Target, a PD(D/E)XK endonuclease domain-containing protein from Halobacteria: MSEDLFPSQERGRDASEWVAAQFSLERADGRDWCDLVNPRTGAKHEVKSARPDRRFRIWEDNHRSLTASDGQNVAWYDFVILSSGSTPEPLDHRRMKPATVTQLVKDRGGWNRAGHSKRDGRQHKLPVSEVF

Starting binder, a 90-residue miniprotein: NPDYAYENLIDRLAEAGDAEAVAQLFVEFFARYPGKSRAGPFLVVFRIMVSDDEEDDDDDYSPELRAQVREALRRNRDKFPPELQALIDQ

In silico complex, binder last:
Amino acid sequence: MSEDLFPSQERGRDASEWVAAQFSLERADGRDWCDLVNPRTGAKHEVKSARPDRRFRIWEDNHRSLTASDGQNVAWYDFVILSSGSTPEPLDHRRMKPATVTQLVKDRGGWNRAGHSKRDGRQHKLPVSEVF
Amino acid sequence: NPDYAYENLIDRLAEAGDAEAVAQLFVEFFARYPGKSRAGPFLVVFRIMVSDDEEDDDDDYSPELRAQVREALRRNRDKFPPELQALIDQ
Repeated sequence: MSEDLFPSQERGRDASEWVAAQFSLERADGRDWCDLVNPRTGAKHEVKSARPDRRFRIWEDNHRSLTASDGQNVAWYDFVILSSGSTPEPLDHRRMKPATVTQLVKDRGGWNRAGHSKRDGRQHKLPVSEVF
Repeated sequence: NPDYAYENLIDRLAEAGDAEAVAQLFVEFFARYPGKSRAGPFLVVFRIMVSDDEEDDDDDYSPELRAQVREALRRNRDKFPPELQALIDQ
């Protein structure tokens, strides 16, 4: 196994594949900051997944890119709740505008530096209950 | 909103690696807001900290810090409402 994914990374990949299939979206270029693109309209989608009673992790830099994309074209978050266990399944899905997420983050105290993250930058962890 | 203020403070204490301070913050919060031991955004943070679920890979809190916080919570067990004591005990 040349690259072992953490459980959250595997869930994220699985959620993106499910969203792509459900809404006829395609994987974005590997260098792109977003997960999926609508091939008919160019709309960009960032997929977030979490188990029930957990949190969605949102990175500030991706959020700024998605927000800017929504100002120029159409952009969305796709939030997916995945079941717990060895074979996660989508339990629910909600599509949300970047501006709505901006307000949620703002009302919750803003962006914070991650303490033990393999990624440099600021983030916000948004509980499932705040989205659904 | 106390949930968000305490959550932000947890993040700062966790960055400093101060597991006992984190545990005392949980004690203070649930003593001050006893109804929030059953529901609320800050309870989510508590559940993450006590979890030993291998699929819970929230990496803002290093495995070492989370282990130290769990131990500190166990030392302070009797200061929590019964429903949270049950979570600490598992």

The target site was rich in positive charge, including Arg11, Arg51, Arg54, Arg55, Arg57, Arg108 and Lys125, with a loop from Asn112 to His116 alongside. The binder met it with helix 1, helix 4 and an acidic loop. All structures and binding effects were computed, and only experiments could confirm them. Each design was built on the best so far, called the template, and because mutations came in groups, their individual roles could only be inferred.

The first design changed Asn8 to Asp, Glu15 to Ala and Glu55 to Ile. Asn8 had hydrogen-bonded to target Asn112, Glu15 had no steady contact, and Glu55 had formed a salt bridge with target Arg51. Predicted binding weakened relative to the template. Asp8 kept the hydrogen bond, but Ile55 only grazed the arginine, suggesting that the lost charge pair mattered.

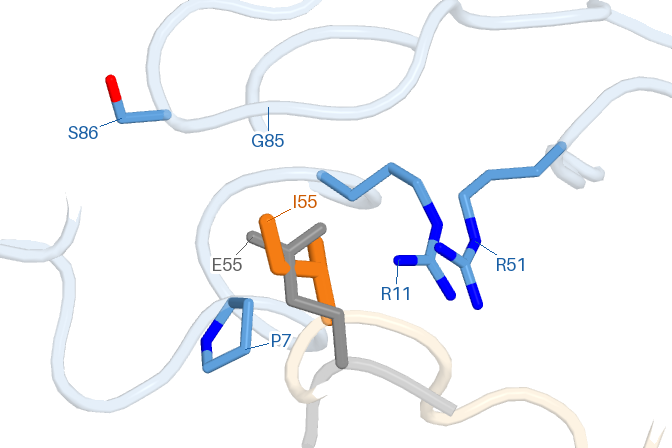
Glu55 to Ile near target Arg11 and Arg51, with the old side chain gray, the new one orange and target residues blue. Here and below, any dashes link polar atoms that lie close in one sampled model; the text counts only contacts that most of the models share.

The next design changed Tyr4 to Gln, Val44 to Glu and Glu55 to Asn. Tyr4 had rested against target Asp107 and Arg108, Val44 against target Arg54 and Arg55, and Glu55 had paired with target Arg51. The prediction was that binding went sharply down. No reliable pose emerged, perhaps because nonpolar packing and a charge pair were removed together.

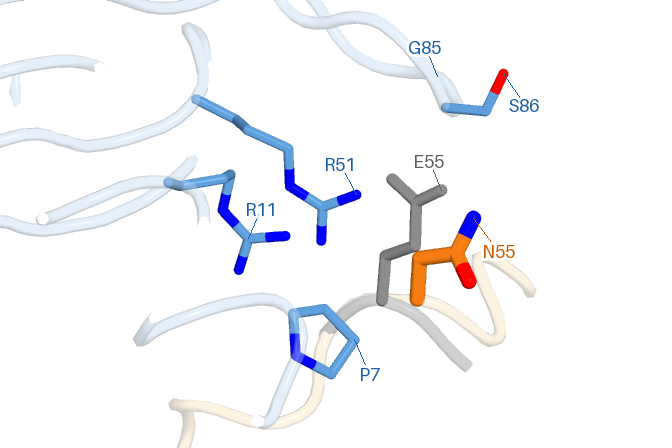
Glu55 to Asn near target Pro7, Arg11 and Arg51.

Glu7 to Asp, Glu15 to Leu and Asp59 to Gln followed. Glu7 had paired with target Arg108 and Asp59 with target Arg57, while Glu15 had no steady partner. With these mutations, contact with the target was expected to strengthen, and all three entered the template. Asp7 paired with target Arg55, Leu15 brushed target Gly115 and Gln59 brushed target Arg57. Binder Asp11 also gained a salt bridge to target Lys125, so helix 1 may have been better seated.

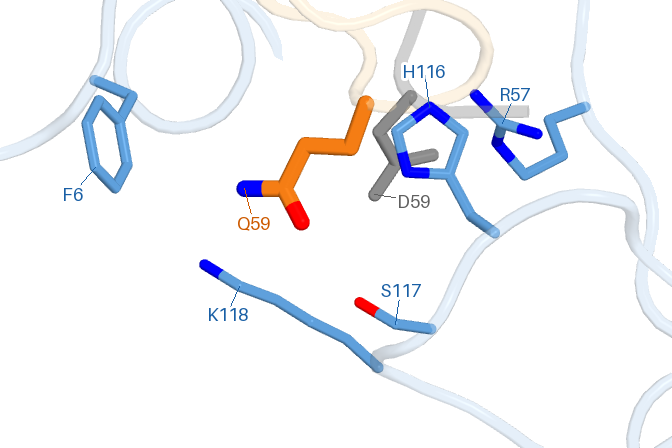
Asp59 to Gln near target Arg57 and His116.

Tyr4 to Met was combined with Val45 to Lys and Arg47 to Leu. Tyr4 had packed against target Arg108 and hydrogen-bonded to target Glu130; Val45 and Arg47 had skimmed target Arg55 and Arg54, respectively. The mutations appeared to impair modelled binding severely, leaving no dependable pose. Methionine lacked tyrosine's ring and hydroxyl, and the lysine may have been repelled by the arginines.

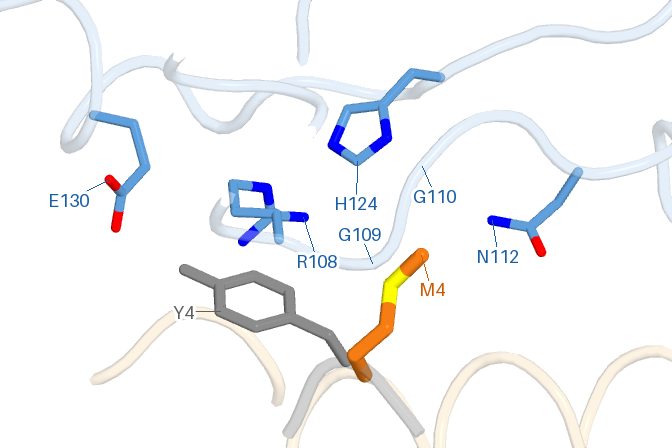
Tyr4 to Met near target Arg108 and Glu130.

Next came Ile10 to Val, Glu54 to Asp and Asp60 to Gly. Ile10 had no steady contact, Glu54 had grazed target Pro7, and Asp60 had formed salt bridges with target Arg57 and Lys125. Affinity was estimated to be higher than the template's, and these mutations were kept. Gly60 made a backbone hydrogen bond with target His116, as did Leu15 with target Gly115, and Gln59 settled against target Arg54. Glycine's flexibility plausibly allowed a fit worth more than the lost charge.

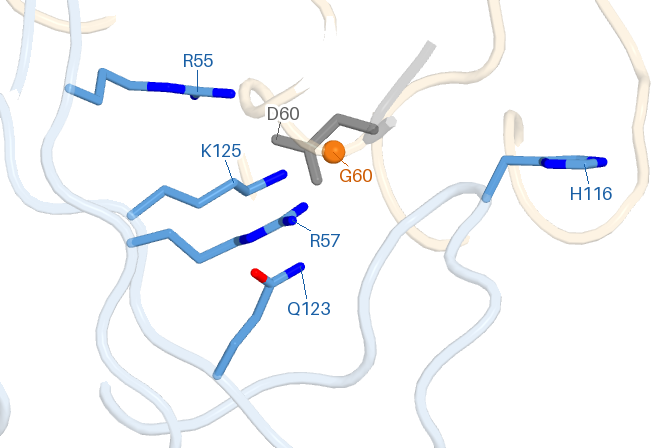
Asp60 to Gly near target Arg57, His116 and Lys125.

Another design changed Leu15 to Glu, Gln59 to Asp and Ser62 to Pro. Leu15 had lain against target Gly115, Gln59 had hydrogen-bonded to the backbone of target Arg55, and Ser62 had touched target His116. Predicted binding weakened greatly. Asp59 gained a salt bridge to target Arg54, but the side-chain bond to the backbone vanished and Pro62 made no steady contact. Added charge apparently could not replace that fit.

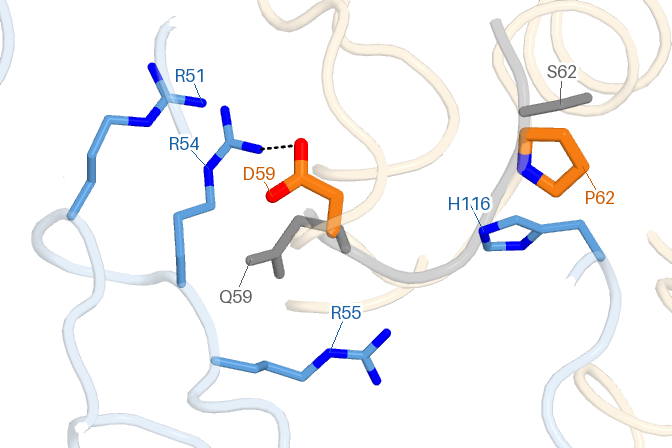
Gln59 to Asp and Ser62 to Pro near target Arg54, Arg55 and His116.

Tyr61 to Trp, Ser62 to Ala and Leu65 to Gln were tried together. Tyr61 had hydrogen-bonded to target Arg55 and Lys125, Ser62 had touched target His116, and Leu65 had no steady contact. The computed call put binding far down. Trp61 merely brushed target Gly115, and Ala62 lost hold of the histidine, suggesting that the loop benefited from its hydroxyl groups.

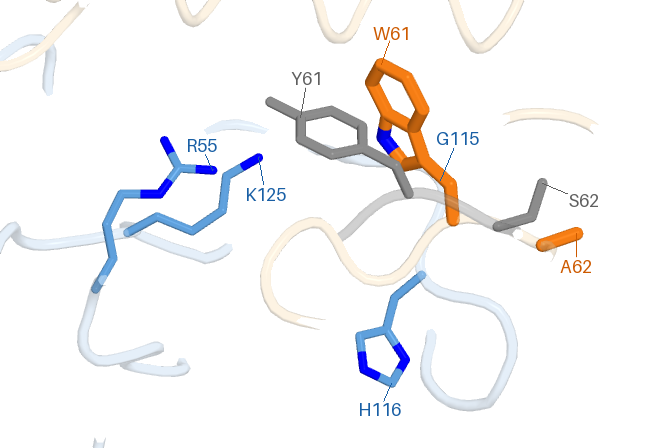
Tyr61 to Trp and Ser62 to Ala near target Arg55, His116 and Lys125.

The following design changed Pro41 to Lys, Val44 to Leu and Asp53 to Trp. Pro41 had skimmed target Pro127 and Glu130, Val44 had packed against target Arg54 and Arg55, and binder Asp53 had paired with target Arg51. Contact was expected to weaken markedly. The model found no convincing pose, possibly because bulkier side chains crowded the site while an acid was lost.

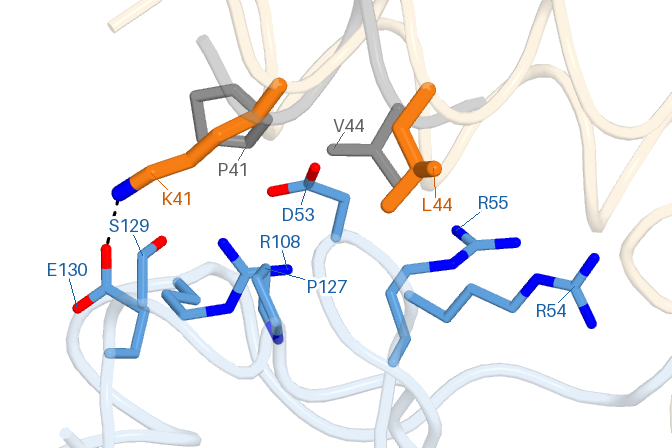
Val44 to Leu and Pro41 to Lys near target Arg54, Arg55 and Pro127.

Val45 to His was paired with Asp58 to Ser. Val45 had grazed target Arg55, while Asp58 had touched target Ser8 and paired with target Arg11. The pair appeared to impair predicted binding substantially. His45 hydrogen-bonded to target Arg55, but Ser58 made only a backbone bond to target Arg57, and Glu55 lost contacts. Asp58 may have helped anchor the loop.

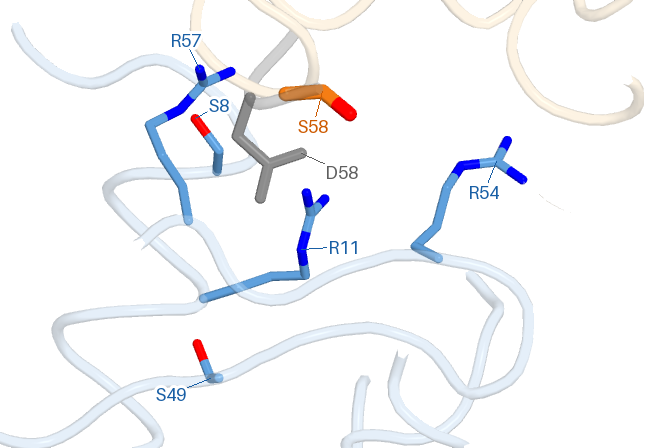
Asp58 to Ser near target Ser8, Arg11 and Arg57.

Leu15 to Ser and Gln59 to Asp altered the residues that had held target Gly115 and target Arg54 and Arg55, respectively. Affinity was estimated to be much lower than the template's. Ser15 bonded to target His116 through its backbone, and Asp59 formed a salt bridge with target Arg55, but Asn8, Glu55 and Asp56 lost contacts. Glutamine's amide, which can donate a hydrogen bond as a carboxylate cannot, probably suited position 59 better.

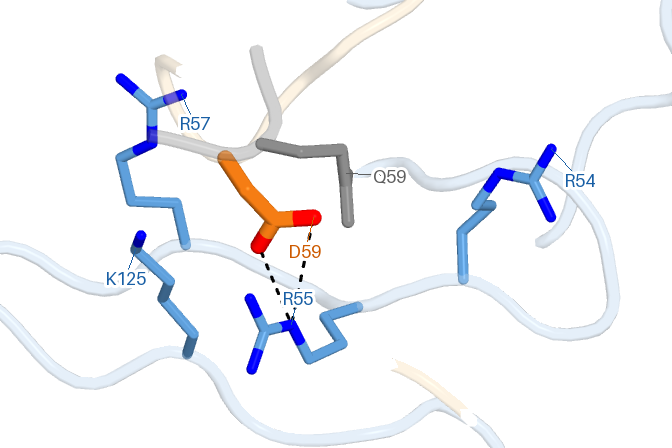
Gln59 to Asp near target Arg54, Arg55 and Lys125.

Asn8 to Phe, Asp11 to Asn and Glu55 to Ser came next. Asn8 had hydrogen-bonded to target Gly109 and Asn112, Asp11 had paired with target Lys125, and Glu55 with target Arg11 and Arg51. Predicted binding weakened drastically, with no trustworthy pose. Removing polar anchors from both helix and loop was the likely cause.

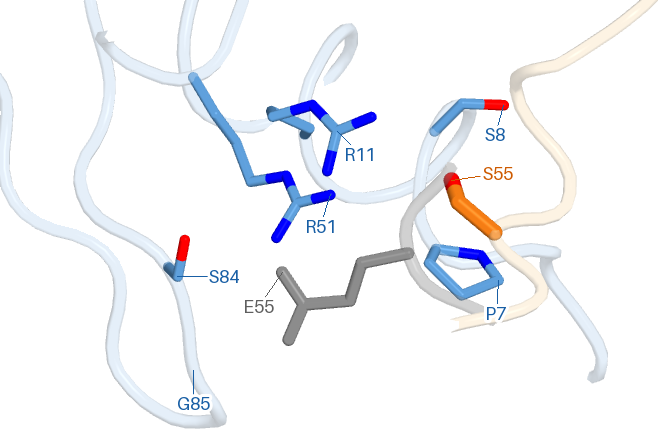
Glu55 to Ser, overlaid on the template's pose, near target Arg11 and Arg51.

Leu9 to Glu and Leu65 to Phe changed residues with no steady target contact. The prediction put binding up, and this design became the template. Neither new side chain engaged the target, although Asp11 gained a hydrogen bond to target Asn112, and Leu15 traded its backbone bond for packing against target Ala114. The contacts did not clearly explain the gain.

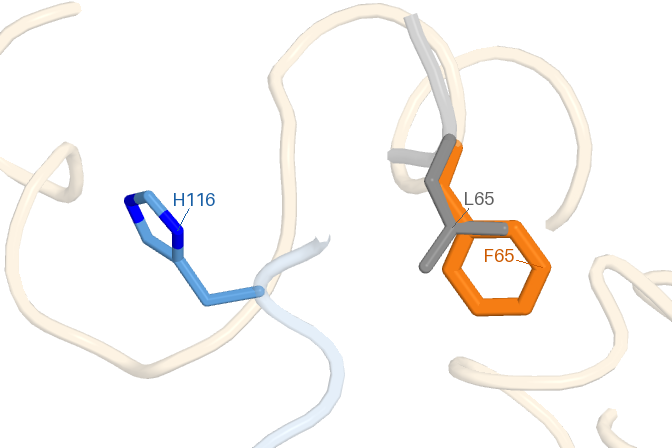
Leu65 to Phe, shown with target His116.

Asp11 to Asn was then joined by Asp54 to Glu. Asp11 had bonded to target Asn112 and Lys125, and Asp54 had rested on target Pro7. Contact was expected to weaken considerably. Both replacements only skimmed those partners. Asparagine preserved aspartate's shape, which pointed to a role for the charge at position 11, though the longer Glu54 may have contributed.

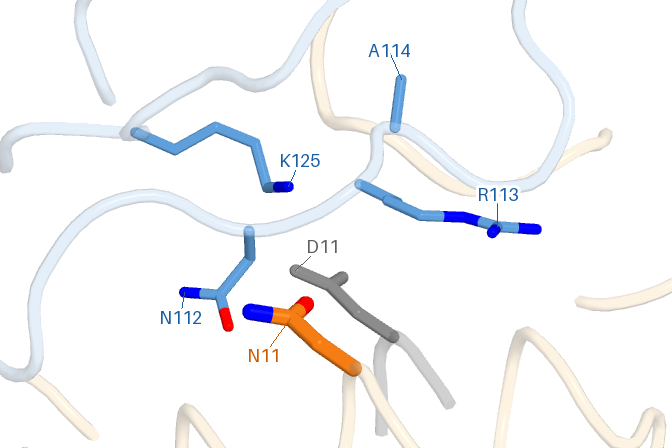
Asp11 to Asn near target Asn112 and Lys125.

A further design changed Val10 to Ala, Gln59 to Asp and Gly60 to Asp. Val10 had no steady contact, Gln59 had gripped target Arg54 and Arg55, and Gly60 had lightly touched the region around target His116. These mutations appeared to impair computed binding. The new acids formed salt bridges among target Arg55, Arg57 and Lys125, but Gln59's hydrogen bonds and Asp58's pairing with target Arg11 disappeared. The acids seemed to draw the loop into a poorer arrangement.

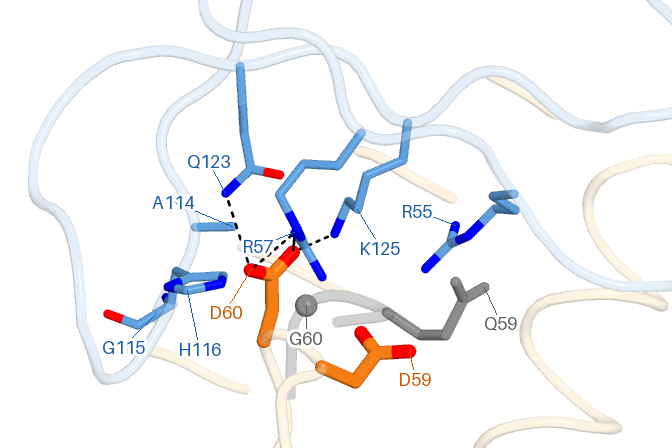
Gly60 to Asp and Gln59 to Asp near target Arg55, Arg57 and Lys125.

Gln59 to Asp and Gly60 to Asp were also combined with Leu15 to Glu, replacing a leucine that had lain along target Arg113, Ala114 and Gly115. Affinity was estimated to be far below the template's. Asp59 paired with target Lys118 and Asp60 with target Arg57 and Lys125, while Glu15 hardly reached the target. The steeper fall than in the preceding design suggested that leucine's nonpolar packing was valuable.

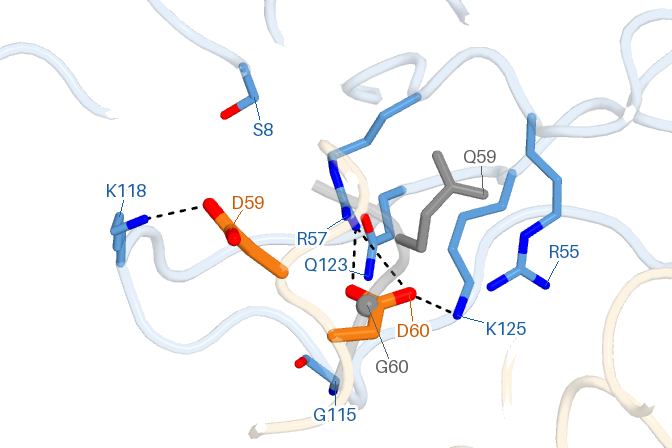
Gly60 to Asp and Gln59 to Asp near target Arg57, Lys118 and Lys125.

Asp7 to His was tried with Asp56 to Glu and Gln59 to Lys. Asp7 had paired with target Arg55, Asp56 with target Arg51 and Arg54, and Gln59 had bonded to the backbone of target Arg55. Predicted binding weakened sharply, and no credible pose remained. Losing an acid and adding a lysine probably clashed with the site's positive charge.

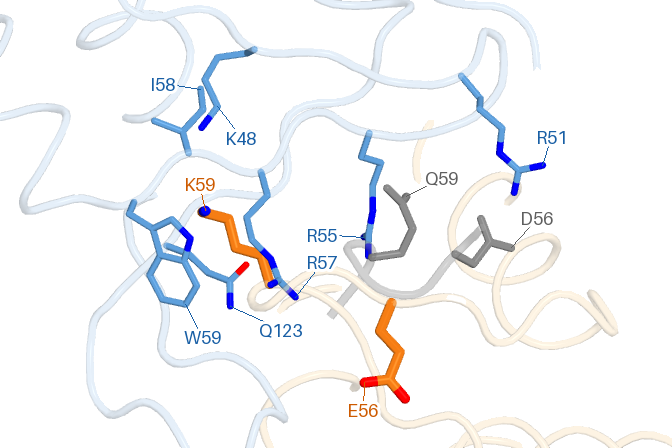
Gln59 to Lys and Asp56 to Glu, overlaid on the template's pose, near target Arg51, Arg55 and Arg57.

The best design carried Glu7 to Asp, Leu9 to Glu, Ile10 to Val, Glu15 to Leu, Glu54 to Asp, Asp59 to Gln, Gly60 in place of Asp, and Leu65 to Phe. It was predicted to bind far better than the starting binder, with a confidently modelled interface.

Its sequence: NPDYAYDNEVDRLALAGDAEAVAQLFVEFFARYPGKSRAGPFLVVFRIMVSDDDEDDDQGYSPEFRAQVREALRRNRDKFPPELQALIDQ

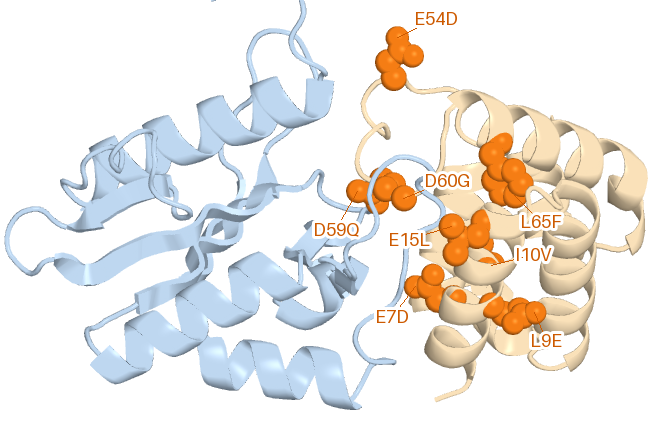
The final complex, with the target pale blue, the binder pale orange and side chains that differ from the start as orange spheres.

The predictions favored well-placed acids facing this basic site: binder Asp7 at target Arg55, Asp11 at target Lys125, and Asp53, Glu55, Asp56 and Asp58 around target Arg11, Arg51 and Arg54. They also favored Tyr4 between target Arg108 and Glu130, Asn8 at target Gly109 and Asn112, and nonpolar Leu15 against the target loop. Binder Val44 and Ile48 supplied packing against target Arg54 and Arg55, and Asp57 hydrogen-bonded to target Ser8, though positions 48 and 57 were never varied. The binder loop did best with a neutral amide at 59, glycine at 60, and Tyr61 and Ser62 intact. The predictions argued against removing the anchoring acids, adding lysine or bulk near the arginines, and placing acids at 15, 59 or 60, where extra negative charge seemed to cost more in fit than it returned.